Mutating a nanobody against a bacterial dehydratase

The target is 3-hydroxyacyl-[acyl-carrier-protein] dehydratase from Paenibacillaceae: MEIPVTSVLPHRYPFLLIDRVTEVEPGVWARGYKNVSINEWFFQGHFPDEPIMPGVFIAEAMGQLGAFAIHKPDQAPSVGMIASMKEIKFNKPVGPGDRLDLFYEVMSHKGPFVKGNAQASVNGETVAKVAEMIVFLKGAEGK

The starting binder is a nanobody (VHH): QVQLQESGGGLVQPGGSLRLSCAASGTNLGYYASGWYRQAPGKERELVASINSNGRTRYAESVEGRFTISRDNVKNTLYLQMNSLKPEDTAMYYCRDIPRDSWGQGTQVTVSS

Predicted starting complex, target first:
């Protein structure tokens, strides 16, 4: 039912961007979310007069969710590094009070490389999407 | 906004067949995972079949070999072919756009003598 986020992700404050993982089809896709608080550290600088969640952090959140689509239950947390992204679009700004719903689908998994697609939405409307994200799984070589 | 419209349900005898359709707008079914779910009276909603962006399909054990999910990317429509229907398949069937957790209103399937 509920998967502790820190049981899979090595990320911690201030760079853990997933509050909960809500649904997983192992090896296929995952859904989860982040609540975007007025107290987020990045609003101090982005921007002092207009809090807007940086698009690159939305992309990072989608990538972090990807770990749950590919994680096997008996494995220790590993470091996933985004190697490339194609066709990135940021459709709407995200700000304080938004619940950022996240989705990641695995398209292929070859050795330490995972190719997937991802999107983020607020209130059912797409706010960001990545047509292709390649993630390198450190320590998964030869598996 | 994603909008999903199911059709094709009805009353059928055991052993019969039905084909469900789900017309979609506001999403592209060919780019993202989608699926059919069902809910029988007094039970939780359960996955029946899903299809991902690459066309890979998954089925609940109870329907494997009898049901086939497919989609028509030109018509942006998801299908569920249901063969060899059993009384246990009686349920409200729902189409889902998985990334946005969007659902149709459902179509009733009733299998009884």
């Amino acid at each position: 039912m509920e998967i502790p986020v820190t049981s899979v992700l090595p990320h911690r404050y201030p760079f853990l961007l997933i509050d909960r993982v809500t649904e997983v089809e192992p090896g296929v896709w995952a859904r989860g979310y982040k609540n975007v608080s007025i107290n987020e550290w990045f609003f101090q600088g982005h921007f002092p007069d207009e809090p807007i969640m940086p698009g690159v952090f939305i992309a990072e959140a989608m990538g972090q969710l990807g770990a749950f689509a590919i994680h096997k239950p008996d494995q220790a947390p590993s470091v996933g590094m985004i190697a490339s992204m194609k066709e990135i679009k940021f459709n709407k700004p995200v700000g304080p009070g938004d619940r950022l719903d996240l989705f990641y689908e695995v398209m292929s998994h070859k050795g330490p490389f995972v190719k997937g697609n991802a999107q983020a939405s607020v209130n059912g409307e797409t706010v960001a999407k990545v047509a292709e994200m390649i993630v390198f799984l450190k320590g998964a070589e030869g598996k | 906004q994603v909008q999903l419209q199911e059709s094709g349900g009805g009353l059928v005898q055991p052993g019969g067949s039905l084909r469900l359709s789900c017309a979609a707008s506001g999403t592209n079914l060919g780019y993202y995972a989608s699926g059919w779910y069902r809910q029988a009276p007094g039970k939780e909603r359960e996955l029946v079949a899903s299809i991902n962006s690459n066309g890979r399909t998954r089925y609940a054990e109870s329907v494997e070999g009898r049901f086939t999910i497919s989609r028509d990317n030109v018509k942006n429509t998801l299908y569920l072919q249901m063969n060899s229907l059993k009384p246990e398949d009686t349920a409200m069937y729902y189409c889902r756009d998985i990334p946005r957790d969007s659902w149709g209103q459902g179509t009733q399937v009733t299998v009884s003598s």

The site lies mostly on the target's β-strands, where nonpolar W29, F103 and M107 sit among charged E23, R31 and E105 and polar N117 and Q119. Residues are numbered sequentially along each chain, not by an antibody scheme. None of these nanobodies has been made or assayed, so all structures and outcomes are predictions. Each variant is compared with the parent sequence, the best design up to that point.

The first mutation, Y32F in the binder's CDR1, ranks better. Tyrosine only grazes the target, whereas phenylalanine settles against target F103, N117, A118 and Q119. The neighboring binder backbone gains hydrogen bonds to target N117 and E105, although the side chain of binder S53 lets go of E105. Removing the hydroxyl probably lets the ring sit closer. Y32F joins the parent sequence.

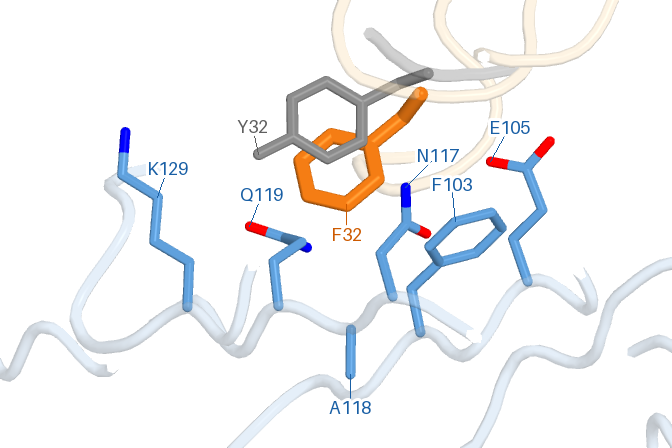
Y32F, with the old side chain in gray, the new one in orange, and target residues including F103, N117 and Q119 in blue. These views use one predicted model apiece and draw its polar contacts as dashes; only those that persist from model to model count as bonds in the text.

Combining S53G in CDR2 with R96K in CDR3 ranks far worse. In the parent, S53 hydrogen-bonds to target E105 and N117, and R96 forms a salt bridge with target E23. The variant cannot be placed reliably on the target, so contacts cannot show which mutation is responsible.

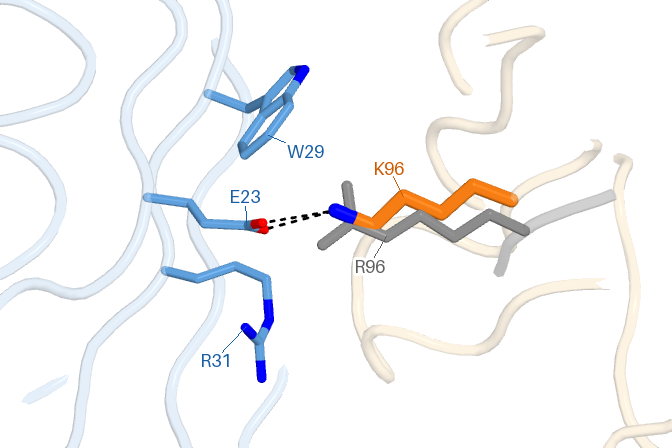
R96K beside target E23, W29 and R31.

P99A, in CDR3, leaves predicted binding about the same. Alanine rests on target F103 as proline does, and the backbone hydrogen bond moves from target R31 to Q119. The proline ring seems dispensable, but with no gain the parent keeps it.

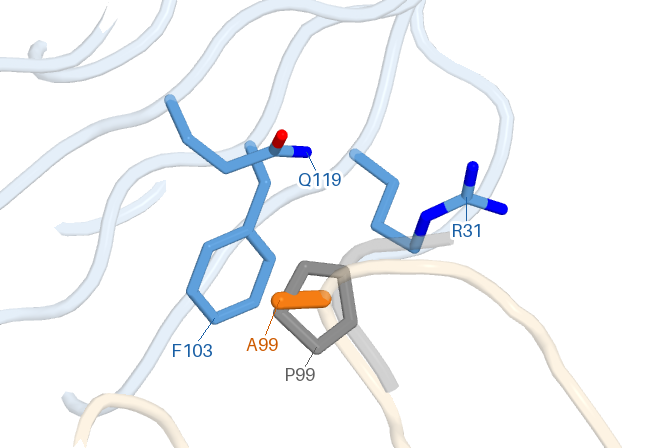
P99A with target R31, F103 and Q119.

A33I, in CDR1, is computed to be favorable. Alanine offers only a backbone hydrogen bond to target E105. Isoleucine keeps it and adds side-chain contact with target W29, F103 and E105, while the hydroxyl of binder S53 regains E105. The larger nonpolar group likely covers aromatic surface that a methyl cannot reach. A33I is carried forward.

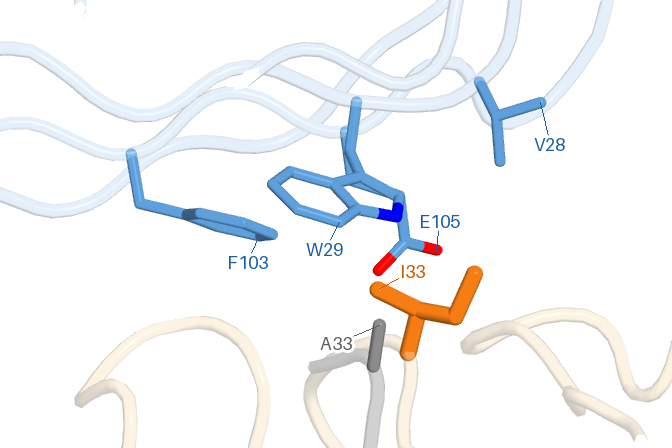
A33I among target V28, W29, F103 and E105.

With R96I, predicted binding is weaker. Isoleucine relieves the closeness of two positive charges, binder R96 and target R31, but gives up the salt bridge to target E23 and finds no lasting contact of its own. The attraction apparently outweighs the repulsion.

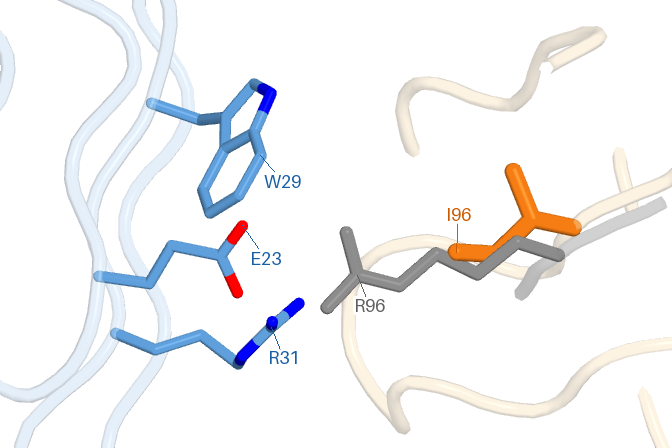
R96I near target E23, W29 and R31.

The I33Y variant ranks worse. Tyrosine touches the same target residues as isoleucine, but its backbone no longer bonds to target E105. Binder F32 also loses target F103 and N117, and binder Y31 loses its bond to N117. Despite new hydrogen bonds elsewhere, the bulky ring seems to do harm by displacing CDR1.

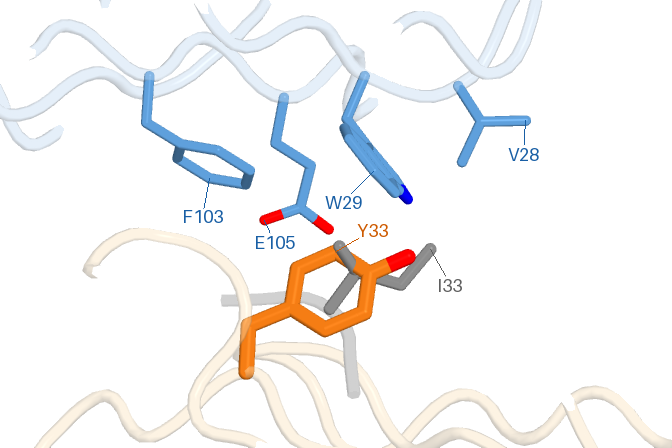
I33Y with target W29, F103 and E105.

F32Y, which restores the starting residue, is computed to be unfavorable. The ring still lies against target N117 and Q119 but no longer against F103 and A118. This agrees with the first variant and suggests that a hydroxyl, which is costly to bury without a partner, suits this spot poorly.

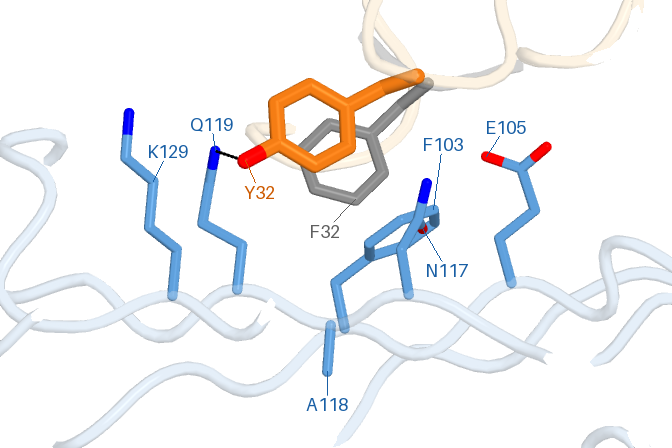
F32Y beside target F103, N117, A118 and Q119.

Together, Y31S in CDR1 and N54I in CDR2 rank better. Serine preserves the backbone hydrogen bond to target N117. Isoleucine gives up asparagine's bond to the backbone of target M107 but stays against that methionine, a reasonable nonpolar pairing. Binder N52 now bonds to that backbone instead, and binder F32 gains contact with target E105. Neither mutation can be credited alone, and both enter the parent sequence.

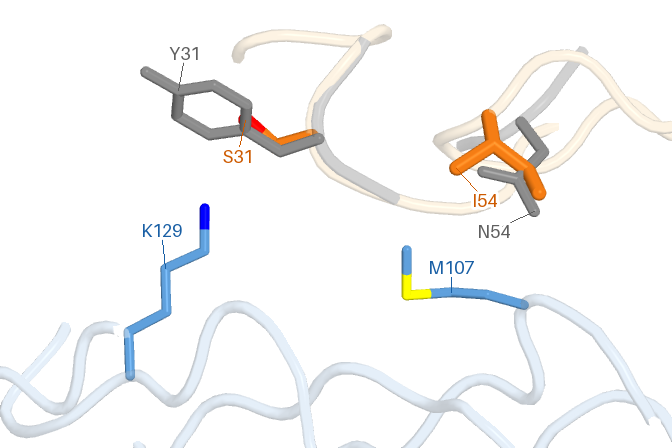
Y31S and N54I with target M107 and K129.

Predicted binding is much weaker for S53P with R58I, both in CDR2. Isoleucine touches target V28 just as arginine does. Proline meets target M107, but has neither a backbone NH nor a hydroxyl, and serine's hydrogen bonds to target E105 disappear. Binder N52 also loses its hold on target E105 and M107. The contacts point toward proline, though the pair does not isolate it.

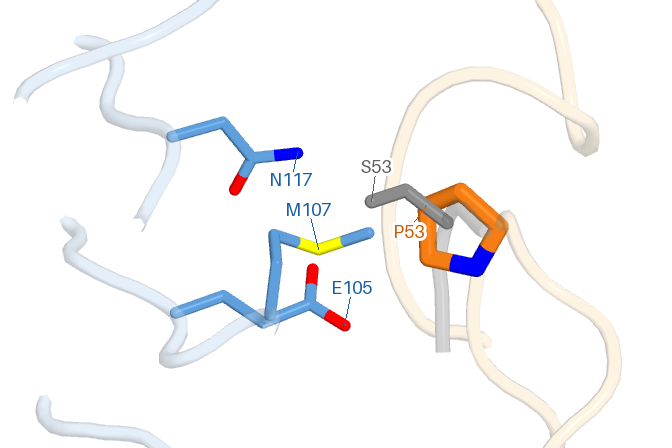
S53P near target E105, M107 and N117.

S53L on its own ranks far worse. Leucine likewise trades the bonds to target E105 for contact with M107, and binder F32 and N52 come away from E105 too. Nonpolar contact appears to be a poor substitute for serine's compact hydrogen bonding.

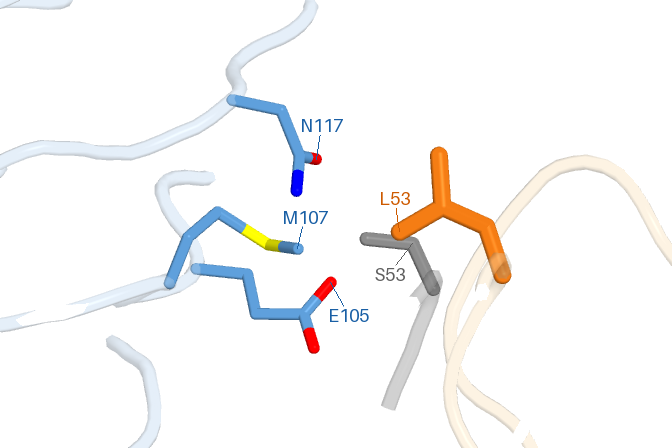
S53L with target E105, M107 and N117.

I33L is computed to be unfavorable. Leucine still reaches target W29, F103 and E105, yet the backbone bond to E105 is lost, as is the one from binder S31 to target N117. Since the two side chains are isomers, shape is the likely cause: isoleucine branches next to the backbone and may hold it in a better position.

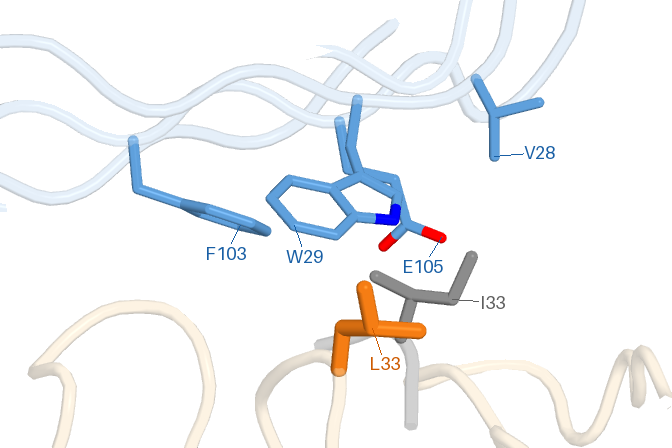
I33L among target V28, W29, F103 and E105.

For S53D, predicted binding is much weaker. Serine's hydrogen bonds to target E105 give way to a negative charge beside that glutamate. Repulsion plausibly disturbs CDR1 as well, since binder S31 loses target N117 and binder F32 loses target E105 and A118.

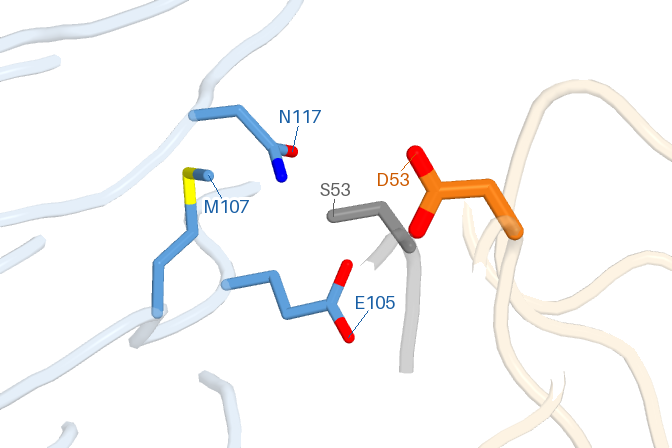
S53D beside target E105, M107 and N117.

S31A ranks about level with the parent. The hydrogen bond to target N117 comes from the binder's backbone, so alanine makes it too, and the serine hydroxyl seems to add little. The parent retains S31.

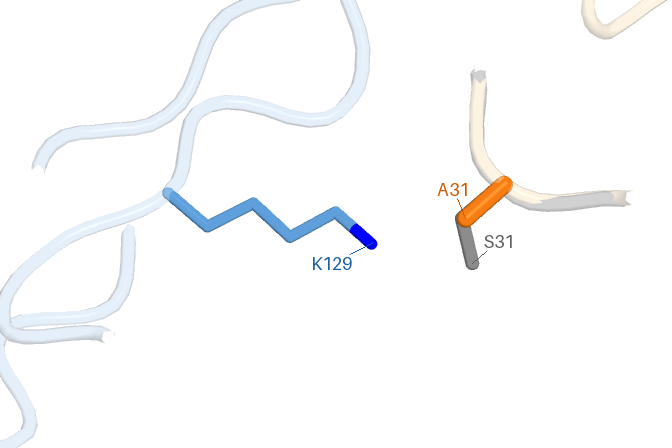
S31A with target K129.

R96K, this time alone, ranks worse. Lysine keeps both the salt bridge to target E23 and the proximity to target R31, so the contacts do not explain the drop. Arginine's broad, flat charged group may simply fit better.

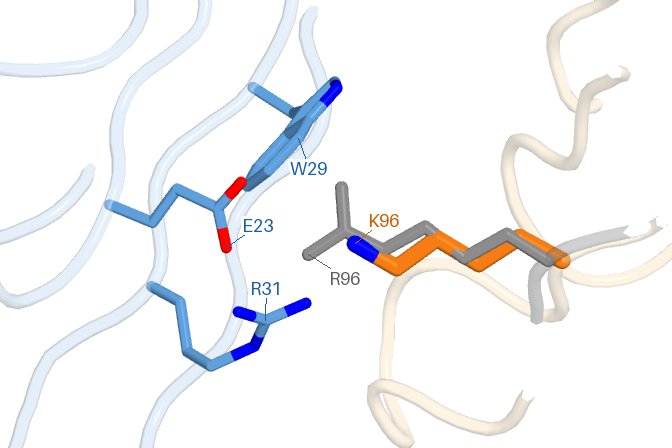
R96K near target E23, W29 and R31.

The pairing of S31G and R96E is computed to be highly unfavorable. No dependable bound structure emerges, so any explanation is tentative. Glutamate would put a negative charge where arginine pairs with target E23, and glycine may loosen the backbone that bonds to target N117.

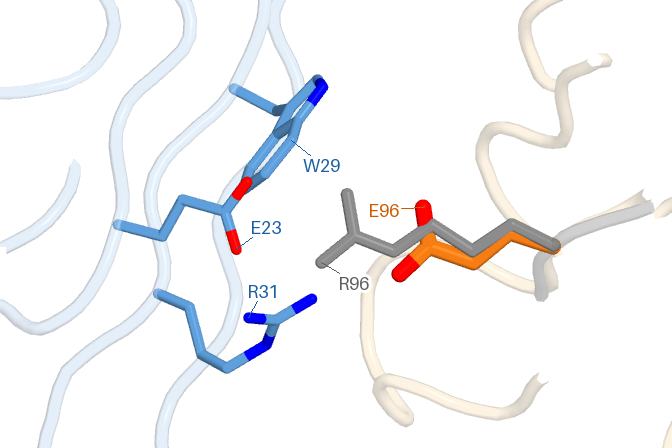
R96E laid onto the earlier design's pose, with target E23, W29 and R31.

F32Y combined with R96F ranks far worse. Again the binding geometry is too uncertain to read. Tyrosine at binder position 32 is already disfavored in an earlier parent, and phenylalanine cannot form a salt bridge with target E23, so both may contribute.

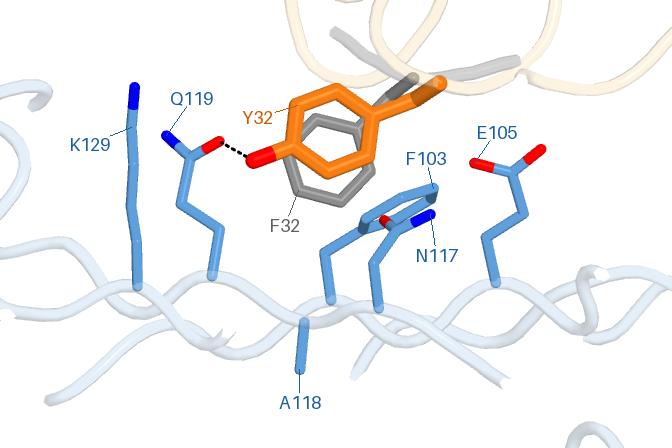
F32Y among target F103, E105, N117, A118, Q119 and K129.

R96Q with D101N, both in CDR3, gives weaker predicted binding. In the parent, binder R96 pairs with target E23 and binder D101 with target R31, each also lying near a like charge. The neutral amides remove repulsions and salt bridges alike: glutamine only brushes target R31, and asparagine merely rests against it. The charged arrangement appears to be a net benefit, though the two mutations' shares are unknown.

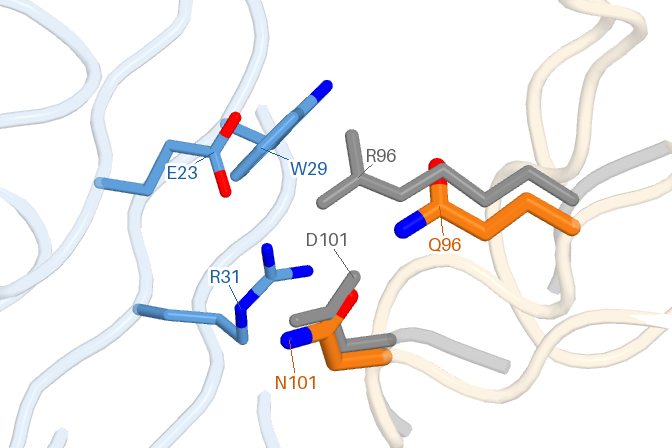
R96Q and D101N with target E23, W29 and R31.

The best design overall carries Y31S, Y32F, A33I and N54I, and ranks far better than the start: QVQLQESGGGLVQPGGSLRLSCAASGTNLGSFISGWYRQAPGKERELVASINSIGRTRYAESVEGRFTISRDNVKNTLYLQMNSLKPEDTAMYYCRDIPRDSWGQGTQVTVSS

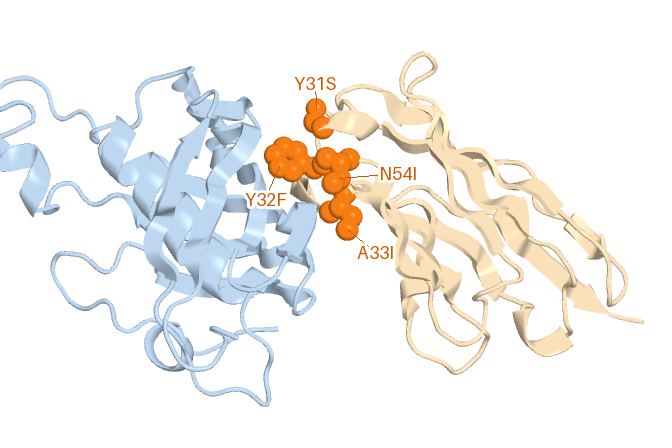
The final complex, with the target in pale blue, the binder in pale orange and the side chains that differ from the start as orange spheres.

The predictions favor a binder whose CDR1 fits closely over the target's nonpolar patch. That means phenylalanine at position 32, against target F103 and A118, and isoleucine at 33, against target W29 and F103. Tyrosine at either position and leucine at 33 are best avoided. At 33, added bulk seems to pay only while the backbone bond to target E105 survives.

In CDR2, the predictions favor a small hydrogen-bonding serine at position 53, facing target E105; every variant that replaces it ranks far worse, including those with only leucine or aspartate there. Isoleucine at 54 is compatible with target M107, though its own contribution is not isolated. Binder positions 31 and 99, which hydrogen-bond through the backbone, tolerate alanine.

In CDR3, the favored arrangement is arginine at 96 opposite target E23 and, on less direct evidence, aspartate at 101 opposite target R31. The predictions argue against removing or reversing the charge at 96, and even against swapping its arginine for lysine.